User: How does this starting nanobody sit on its target, pyrimidine/purine nucleoside phosphorylase from Nitrosomonadales?

Target: MSQFDNVSVVKKANVFFDGKCVSHSVLFPDGTRKTVGVIMPGSQLTFNIDAPELMEITSGTCQVKIAGDTAAKTYTAGMQFNVAANSSFEIHAQDAVNYVCSFG

Starting nanobody: QVQLQESGGGLVQAGGSLRLSCAASGRTSGINLMGWYRQAPGKERELVATIDDDRNADYADSVRGRFTIARDNAKNTVYLQMNSLNPEDTAVYYCNADWFLETSLFGAYYWGQGTQVTVSS

Modelled complex:
């Protein structure tokens, strides 16, 4: 799916790691929220997760190592991964990585 | 860890007014957007109004001109003034906060337990 219809976009961005990752919250009519964002090329970031997340990669190439996994995996457009509550993942963006993050 | 507490709901006649309040407590640094949703029996929850930390407000078309959202950033409290109420406004009203945490990609998205608003004809 390339677009969301009938949503509200929060104008103020969520800024992570001094701008290496930036997202906007997207609010659906039913009260669910997703974020749509970009991780800047060359970034090596570690995210700590409070609630379970589903990460969908919509553009670019990255390597992701989820806590507890033995090795990183490569993700490209159309691929997704889950991260459990109270866990973490490390992501290395080879180029501008676009993503959608959902409760998952 | 943010807790949201709604108040101000109740029973009111059509044409009347109510003012809802929602206070955020706990680790409230980083709350970006606050708002109100409502859910009538048998219906999906729907957005009513939002307000950001710069006090920019947005409203659903069904309430525009009748409802006003306001925010006191010092108290981390959001208010919904509801005027010219009609029976279609009957619902449980939920406070919501979108909380930004720099190291959590999803951040935090909190809901209150809700307050009942009943508008009699």
């Amino acid at each position: 799916m390339s677009q969301f219809d009938n949503v509200s976009v929060v104008k103020k961005a969520n800024v992570f790691f001094d701008g290496k990752c930036v997202s906007h919250s997207v609010l659906f009519p039913d009260g669910t929220r997703k974020t749509v964002g970009v991780i800047m090329p060359g970034s090596q970031l570690t995210f700590n997760i409070d609630a379970p997340e589903l990460m969908e990669i919509t553009s670019g190439t990255c390597q992701v190592k989820i806590a507890g996994d033995t090795a990183a995996k490569t993700y490209t457009a159309g691929m997704q991964f889950n991260v459990a509550a109270n866990s973490s993942f490390e992501i290395h963006a080879q180029d501008a990585v676009n993503y959608v993050c959902s409760f998952g | 860890q943010v807790q949201l507490q709604e108040s101000g709901g109740g029973l009111v006649q059509a044409g009347g007014s109510l003012r809802l309040s929602c206070a955020a407590s706990g680790r409230t640094s980083g709350i970006n957007l606050m708002g109100w949703y409502r859910q009538a029996p048998g219906k999906e929850r729907e957005l009513v109004a939002t307000i950001d930390d710069d006090r920019n407000a947005d409203y659903a078309d069904s309430v525009r001109g009748r409802f006003t959202i306001a925010r006191d950033n010092a108290k981390n409290t959001v208010y919904l003034q509801m005027n010219s109420l009609n029976p279609e406004d009957t619902a449980v009203y939920y406070c919501n906060a979108d909380w930004f945490l720099e190291t959590s990609l999803f951040g935090a998205y909190y809901w209150g337990q809700g307050t009942q608003v009943t508008v009699s004809s």

Model: It has no reliably predicted position on the target. All structures and binding effects here come from computation, not from experiment. Residues are numbered sequentially along each chain, without an antibody numbering scheme.

User: What does T103I + F106Y + Y109Q do in the binder's CDR3?

Model: The combination is predicted to be damaging. Neither design settles into a dependable pose, so contacts cannot explain the difference. The starting sequence remains the current lead.

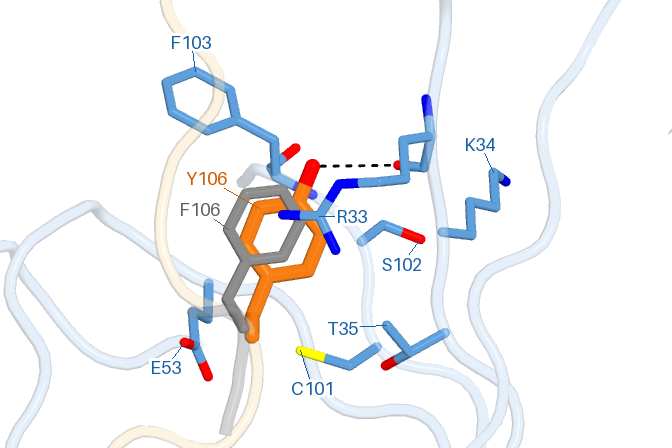
F106Y near target Arg33, Glu53 and Phe103, with the old side chain gray, the new one orange and target residues blue. Only one of the repeated predictions is pictured each time, with dashes for its possible hydrogen bonds; the description keeps to bonds found in a majority of the models.

User: And L101N + L105G + F106R, in the same loop?

Model: Predicted affinity rises, and this design becomes the current lead. A defined pose emerges, with binder Arg106 lying against target Asn48 and forming a salt bridge with Asp50. Binder Asn101 grazes target Phe16, while Gly105 sits lightly by target Phe16, Phe17, Phe47 and Asn48. Charge pairing and reduced bulk may both help, though their shares cannot be separated here.

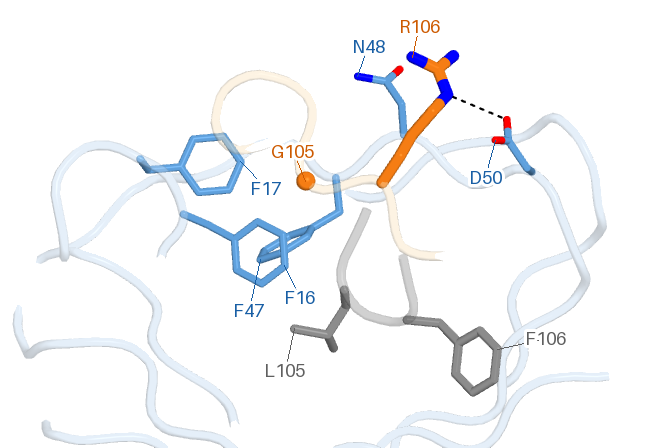
L105G and F106R by target Phe16, Phe17, Phe47, Asn48 and Asp50, with the old binder overlaid on the new pose.

User: What about G107I next door?

Model: It brings a large predicted gain and is carried forward. The glycine only skimmed target Arg33 and Phe103, whereas isoleucine nestles against Phe16 and Phe103, probably covering an exposed hydrophobic patch. Binder Tyr109 also moves from target Leu27 to Phe103 and replaces binder Asp98 as the hydrogen-bond partner of target Ser25. Binder Tyr37 gains a hydrogen bond to target Arg33.

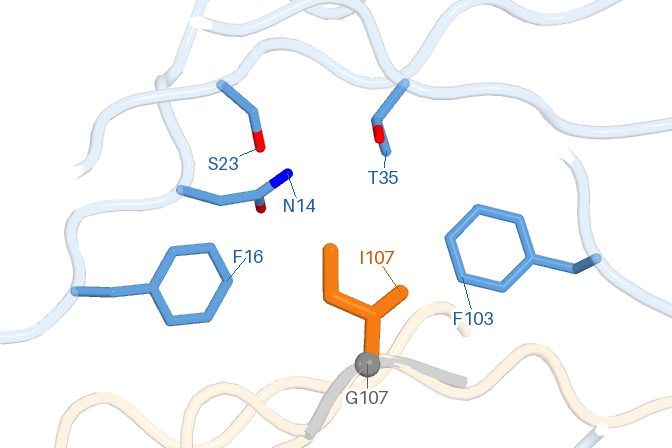
G107I with target Asn14, Phe16 and Phe103.

User: How does G105L fare?

Model: The modelled interaction gets much weaker, so glycine stays. Leucine presses more closely against target Phe16, Phe17 and Phe47, but the backbone-to-backbone hydrogen bonds from binder Glu102 to target Phe17 and binder Ser104 to target Asn48 disappear. So does the salt bridge from binder Asp54 to target Lys12. The side chain seems to prop the loop out of its close fit.

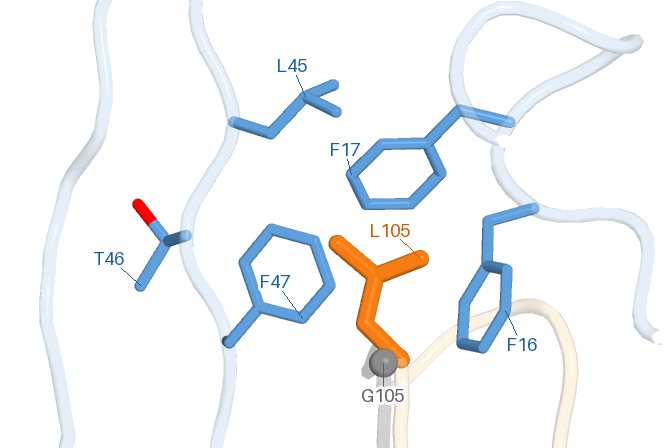
G105L beside target Phe16, Phe17 and Phe47.

User: What happens with E102H + Y109F?

Model: The pair is predicted to be tolerated, with no clear change, and is not adopted. Binder His102 keeps the main-chain hydrogen bond to target Phe17, which needs no particular side chain. Binder Phe109 still rests against target Arg33 and Phe103 but lacks the hydroxyl that bonded to Ser25.

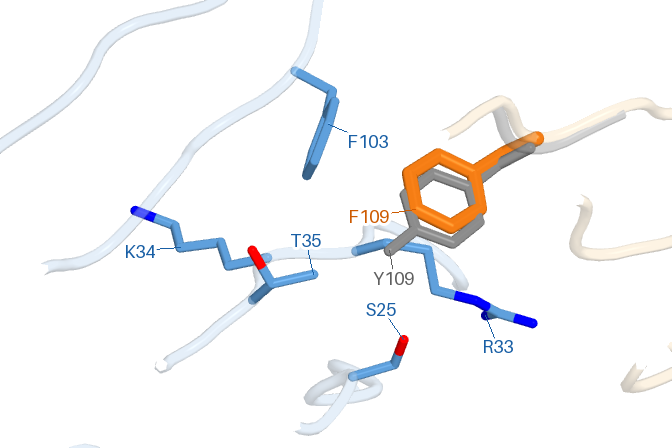
Y109F near target Ser25, Arg33 and Phe103.

User: And L33M + E102N?

Model: This is strongly disfavored by the calculation, and the current lead stands. In CDR1, Met33 makes firmer contact with target Val10 than leucine did. Binder Asn102 keeps the backbone bond to target Phe17 and adds contact with Phe16, while binder Phe100 loses target Asn14. That lost packing may matter, but the contacts do not fully explain the drop.

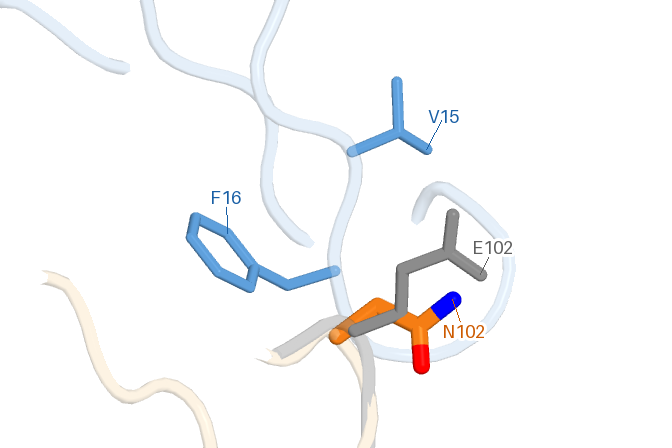
E102N beside target Val15 and Phe16.

User: What does Y109F do alone?

Model: It is predicted to be advantageous and joins the current lead. The ring stays against target Arg33 and Phe103, giving up the hydrogen bond to Ser25. Perhaps that bond did not repay the cost of taking the hydroxyl out of water. The result also suggests that E102H offset this benefit earlier.

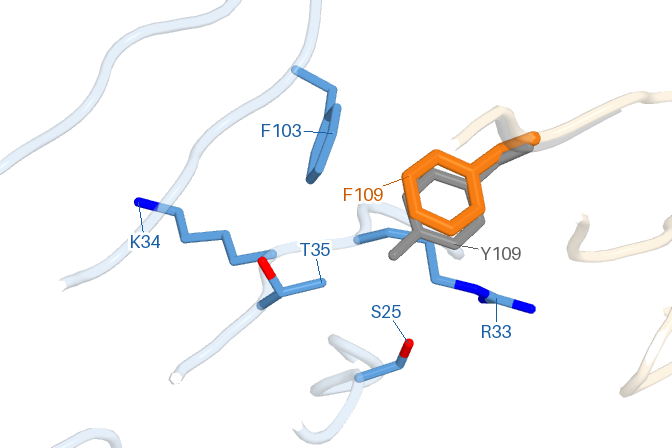
Y109F alone, with target Ser25, Arg33 and Phe103.

User: How about E102R + G105M + R106P?

Model: Predicted affinity falls sharply, and none is kept. Binder Arg102 brings a positive charge close to target Lys12, and Met105 adds bulk against target Phe47. Binder Pro106 touches target Asn48 and Ile49 but cannot replace the salt bridge to Asp50. Binder Asn32 also loses its hydrogen bond to target Asn14. Any of these could contribute.

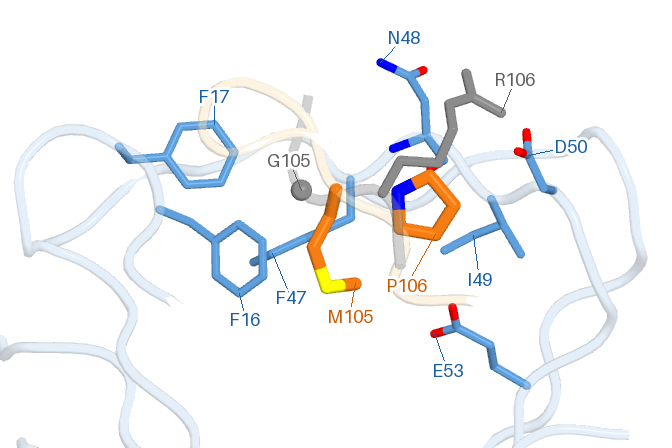
R106P and G105M near target Phe47, Asn48, Ile49 and Asp50.

User: What comes of G105F + F109L + Y110D?

Model: A large predicted loss, leaving the current lead in place. The binder no longer docks convincingly, so its new contacts are unknown. Crowding at binder position 105 would fit the leucine result. However, the design also replaces the ring at 109 and puts an acid at 110, where tyrosine brushed the acidic target Asp50.

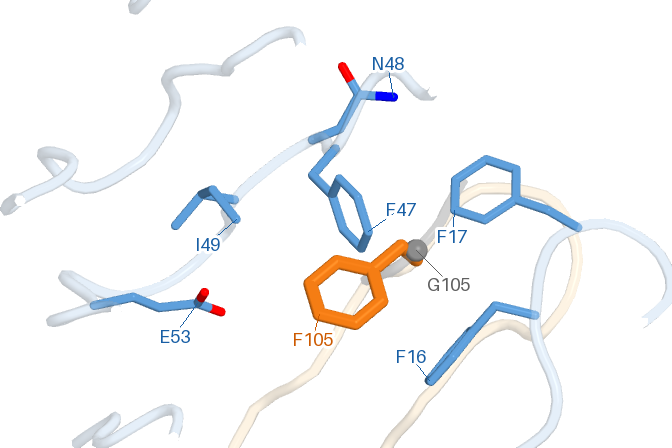
G105F with target Phe16, Phe17 and Phe47.

User: And D98L + F100V + R106N?

Model: The modelled interaction gets weaker, so these are set aside. Binder Leu98 forfeits aspartate's salt bridge to target Arg33, and the smaller Val100 still meets target Asn14 and Phe16. Binder Asn106 hydrogen-bonds to the side chain and backbone of target Asp50 in place of a salt bridge. The new bonds may not make up for the lost charge pairing.

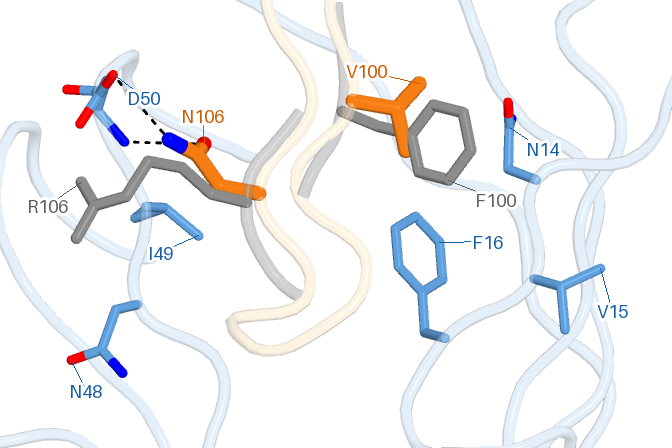
R106N and F100V with target Asn14, Phe16, Asn48 and Asp50.

User: What is the effect of D54R + R106K?

Model: It is predicted to be very damaging and is not retained. Binder Lys106 preserves the salt bridge with target Asp50. In CDR2, Arg54 loses aspartate's pairing with target Lys12 and finds no stable partner, and binder Asn32 lets go of target Asn14. The charge reversal is the likelier cause, though it is not tested alone.

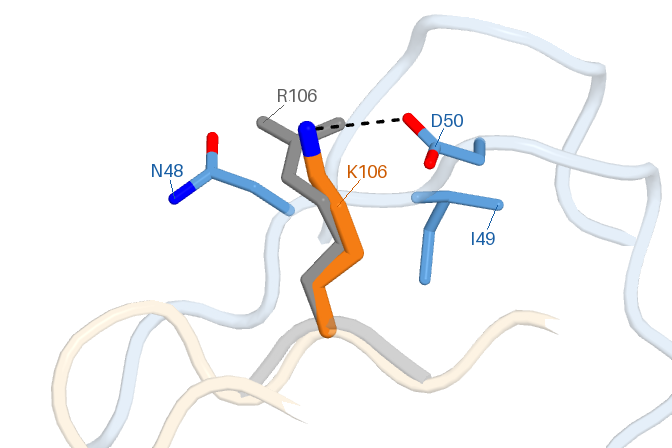
R106K beside target Asn48, Ile49 and Asp50.

User: How does N56D + N96W turn out?

Model: The calculation favors it, making it the current lead. At the base of CDR3, Asn96 only grazed target Arg33, whereas tryptophan lies against Leu27. In the framework, Tyr37 switches its hydrogen bond from target Arg33 to the backbone of Phe28, and Arg45 meets target Asp30. Binder Leu33 closes on target Val10, while binder Phe109 leaves target Phe103. Asp56 in CDR2, like the asparagine before it, has no lasting contact. Tryptophan is therefore the more visible contributor, but a longer-range charge effect remains possible.

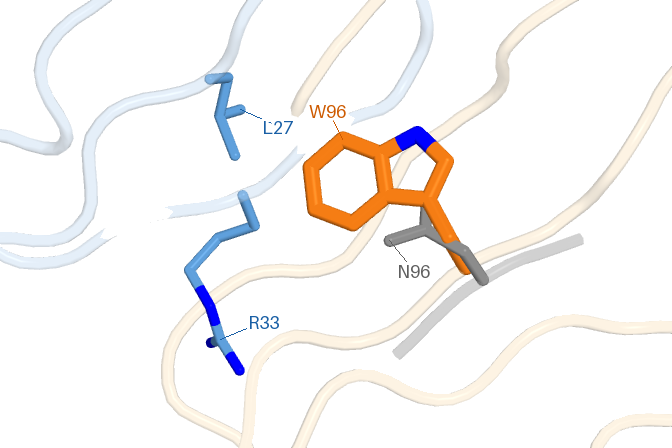
N96W with target Leu27 and Arg33.

User: What about F100Q?

Model: Predicted affinity drops steeply, so phenylalanine stays. Its ring spans target Asn14, Val15 and Phe16, while glutamine reaches Asn14 and Phe16 but misses Val15. This stretch of strand appears to prefer a broad nonpolar surface to a flexible amide.

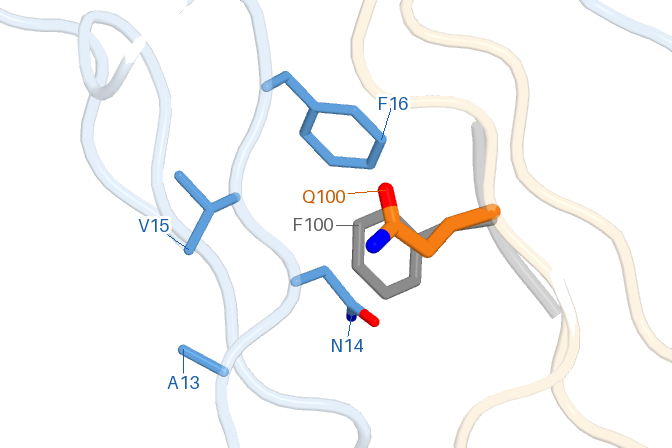
F100Q along target Asn14, Val15 and Phe16.

User: And S104T + G105I + F109R?

Model: The calculation strongly disfavors this design, and the current lead is unchanged. No trustworthy pose remains. The substitutions add branched side chains where the binder's backbone approaches target Asn48, and place a positive charge where Phe109 lay against target Arg33. Crowding and repulsion are both plausible.

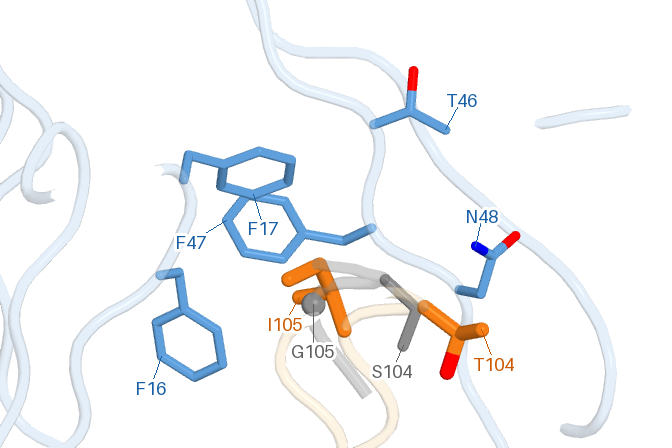
G105I and S104T near target Phe17, Phe47 and Asn48.

User: What does F109D do?

Model: It is predicted to be tolerated, coming out about level, so Phe109 is retained. Aspartate gives up contact with target Leu27 but forms a salt bridge with Arg33. Binder Ile107 gains target Asn14, while framework Tyr37 and Arg45 lose their links to target Phe28 and Asp30. Charge pairing seems to roughly balance what is lost.

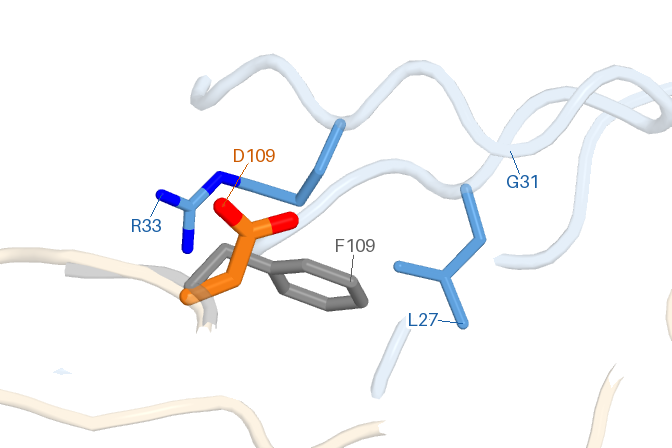
F109D with target Leu27, Gly31 and Arg33.

User: How does I107P compare?

Model: It gives a large predicted loss, and isoleucine stays. Proline touches target Phe16 but no longer Phe103. The binder's backbone pairings with target Phe17 and Asn48 break, as does the salt bridge from binder Asp54 to target Lys12. A new one from binder Arg106 to target Glu53 does not compensate. Proline's rigid ring probably distorts the loop.

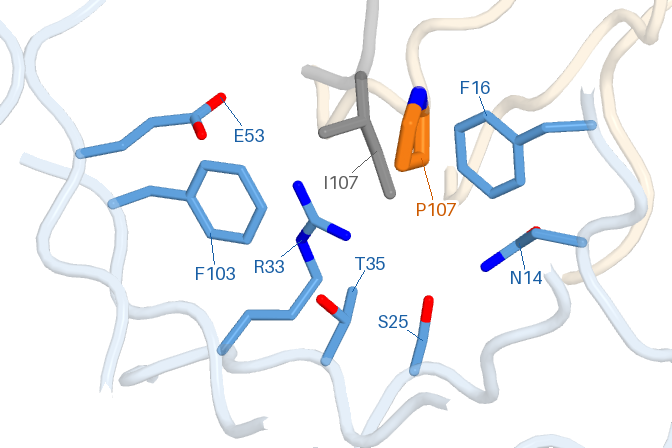
I107P near target Phe16, Glu53 and Phe103.

User: And R106Y?

Model: The modelled interaction becomes far weaker, so arginine is kept. Tyrosine still rests against target Asn48 but cannot form the salt bridge with Asp50, and binder Phe100 slips off target Val15. As a single substitution, this supports a role for positive charge here.

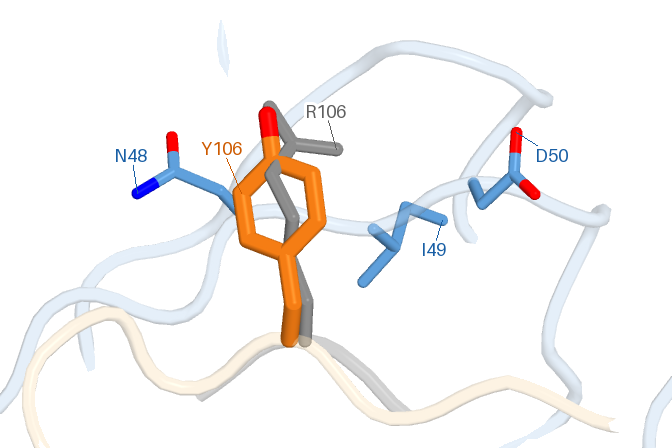
R106Y beside target Asn48, Ile49 and Asp50.

User: What happens with F109Y in this setting?

Model: Predicted affinity falls, and the current lead holds. Both rings contact target Leu27 and Arg33, and the hydroxyl gains no hydrogen bond. The contacts show no clear cause, but the direction agrees with the earlier preference for phenylalanine over tyrosine.

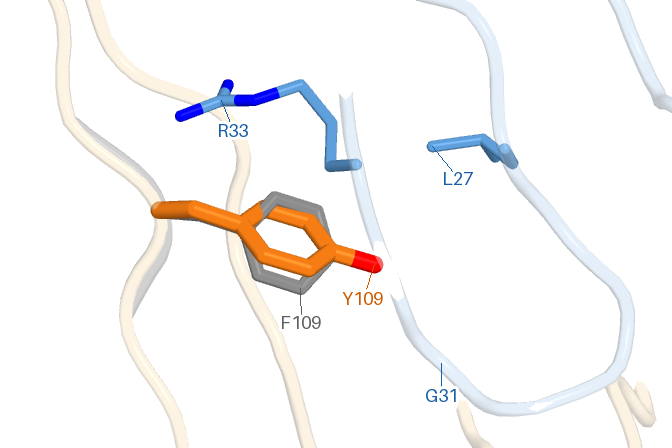
F109Y with target Leu27, Gly31 and Arg33.

User: What about D53N + S104A + F109K?

Model: Together they are predicted to be highly damaging and are not adopted. Asn53 in CDR2 loses the salt bridge to target Lys12, although binder Asp52 picks one up. Binder Ala104 preserves the backbone bonds to target Asn48. Binder Lys109 bonds to the backbone of target Gly31 but sits against the like-charged Arg33. Binder Phe100 and Ile107 lose target Val15 and Phe16, respectively. The charge changes look more suspect than the alanine, though none is isolated.

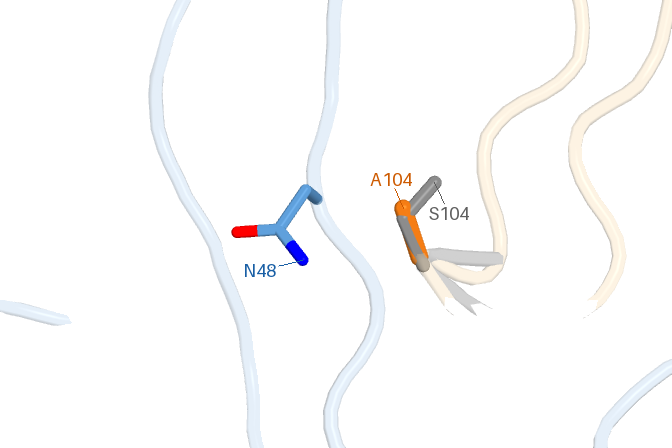
S104A beside target Asn48.

User: Which design is best overall?

Model: The one carrying N56D + N96W + L101N + L105G + F106R + G107I + Y109F. It has a confidently modelled interface and a large predicted gain over the start.

Final nanobody: QVQLQESGGGLVQAGGSLRLSCAASGRTSGINLMGWYRQAPGKERELVATIDDDRDADYADSVRGRFTIARDNAKNTVYLQMNSLNPEDTAVYYCWADWFNETSGRIAFYWGQGTQVTVSS

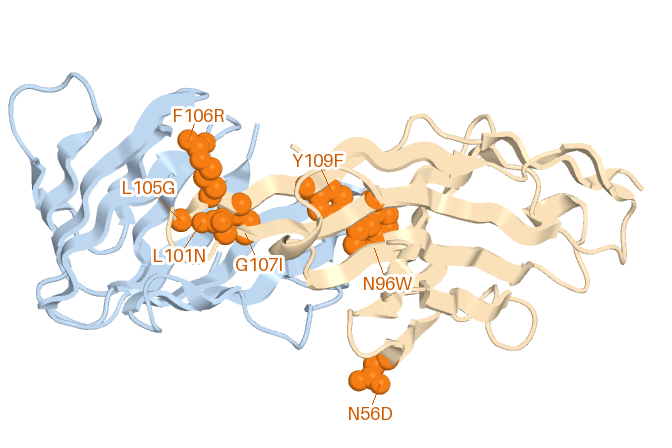
The whole final complex, with the target pale blue, the binder pale orange and side chains that differ from the start as orange spheres.

User: So what does this target want from a binder?

Model: The predictions favor a CDR3 that fits closely against the target's strands, with nonpolar side chains at its center. Binder Phe100 covers target Asn14 to Phe16, and Ile107 meets target Phe16 and Phe103. Glycine at binder position 105 appears to let the backbone at 102 and 104 bond to target Phe17 and Asn48.

Around that core, they favor complementary charges: binder Arg106 for target Asp50, binder Asp53 and Asp54 for target Lys12, and binder Asp98 for target Arg33. The evidence for those acids comes from contacts and combined substitutions, as does that for binder Trp96 against target Leu27. At binder position 109, phenylalanine does better than tyrosine, and aspartate does about as well as phenylalanine.

The calculations argue against bulk at binder position 105, proline at 107, glutamine at 100 and tyrosine at 106. Less directly, they also discourage positive charges facing target Lys12 or Arg33. Extra side-chain contact is not favored when it costs the loop its backbone hydrogen bonds.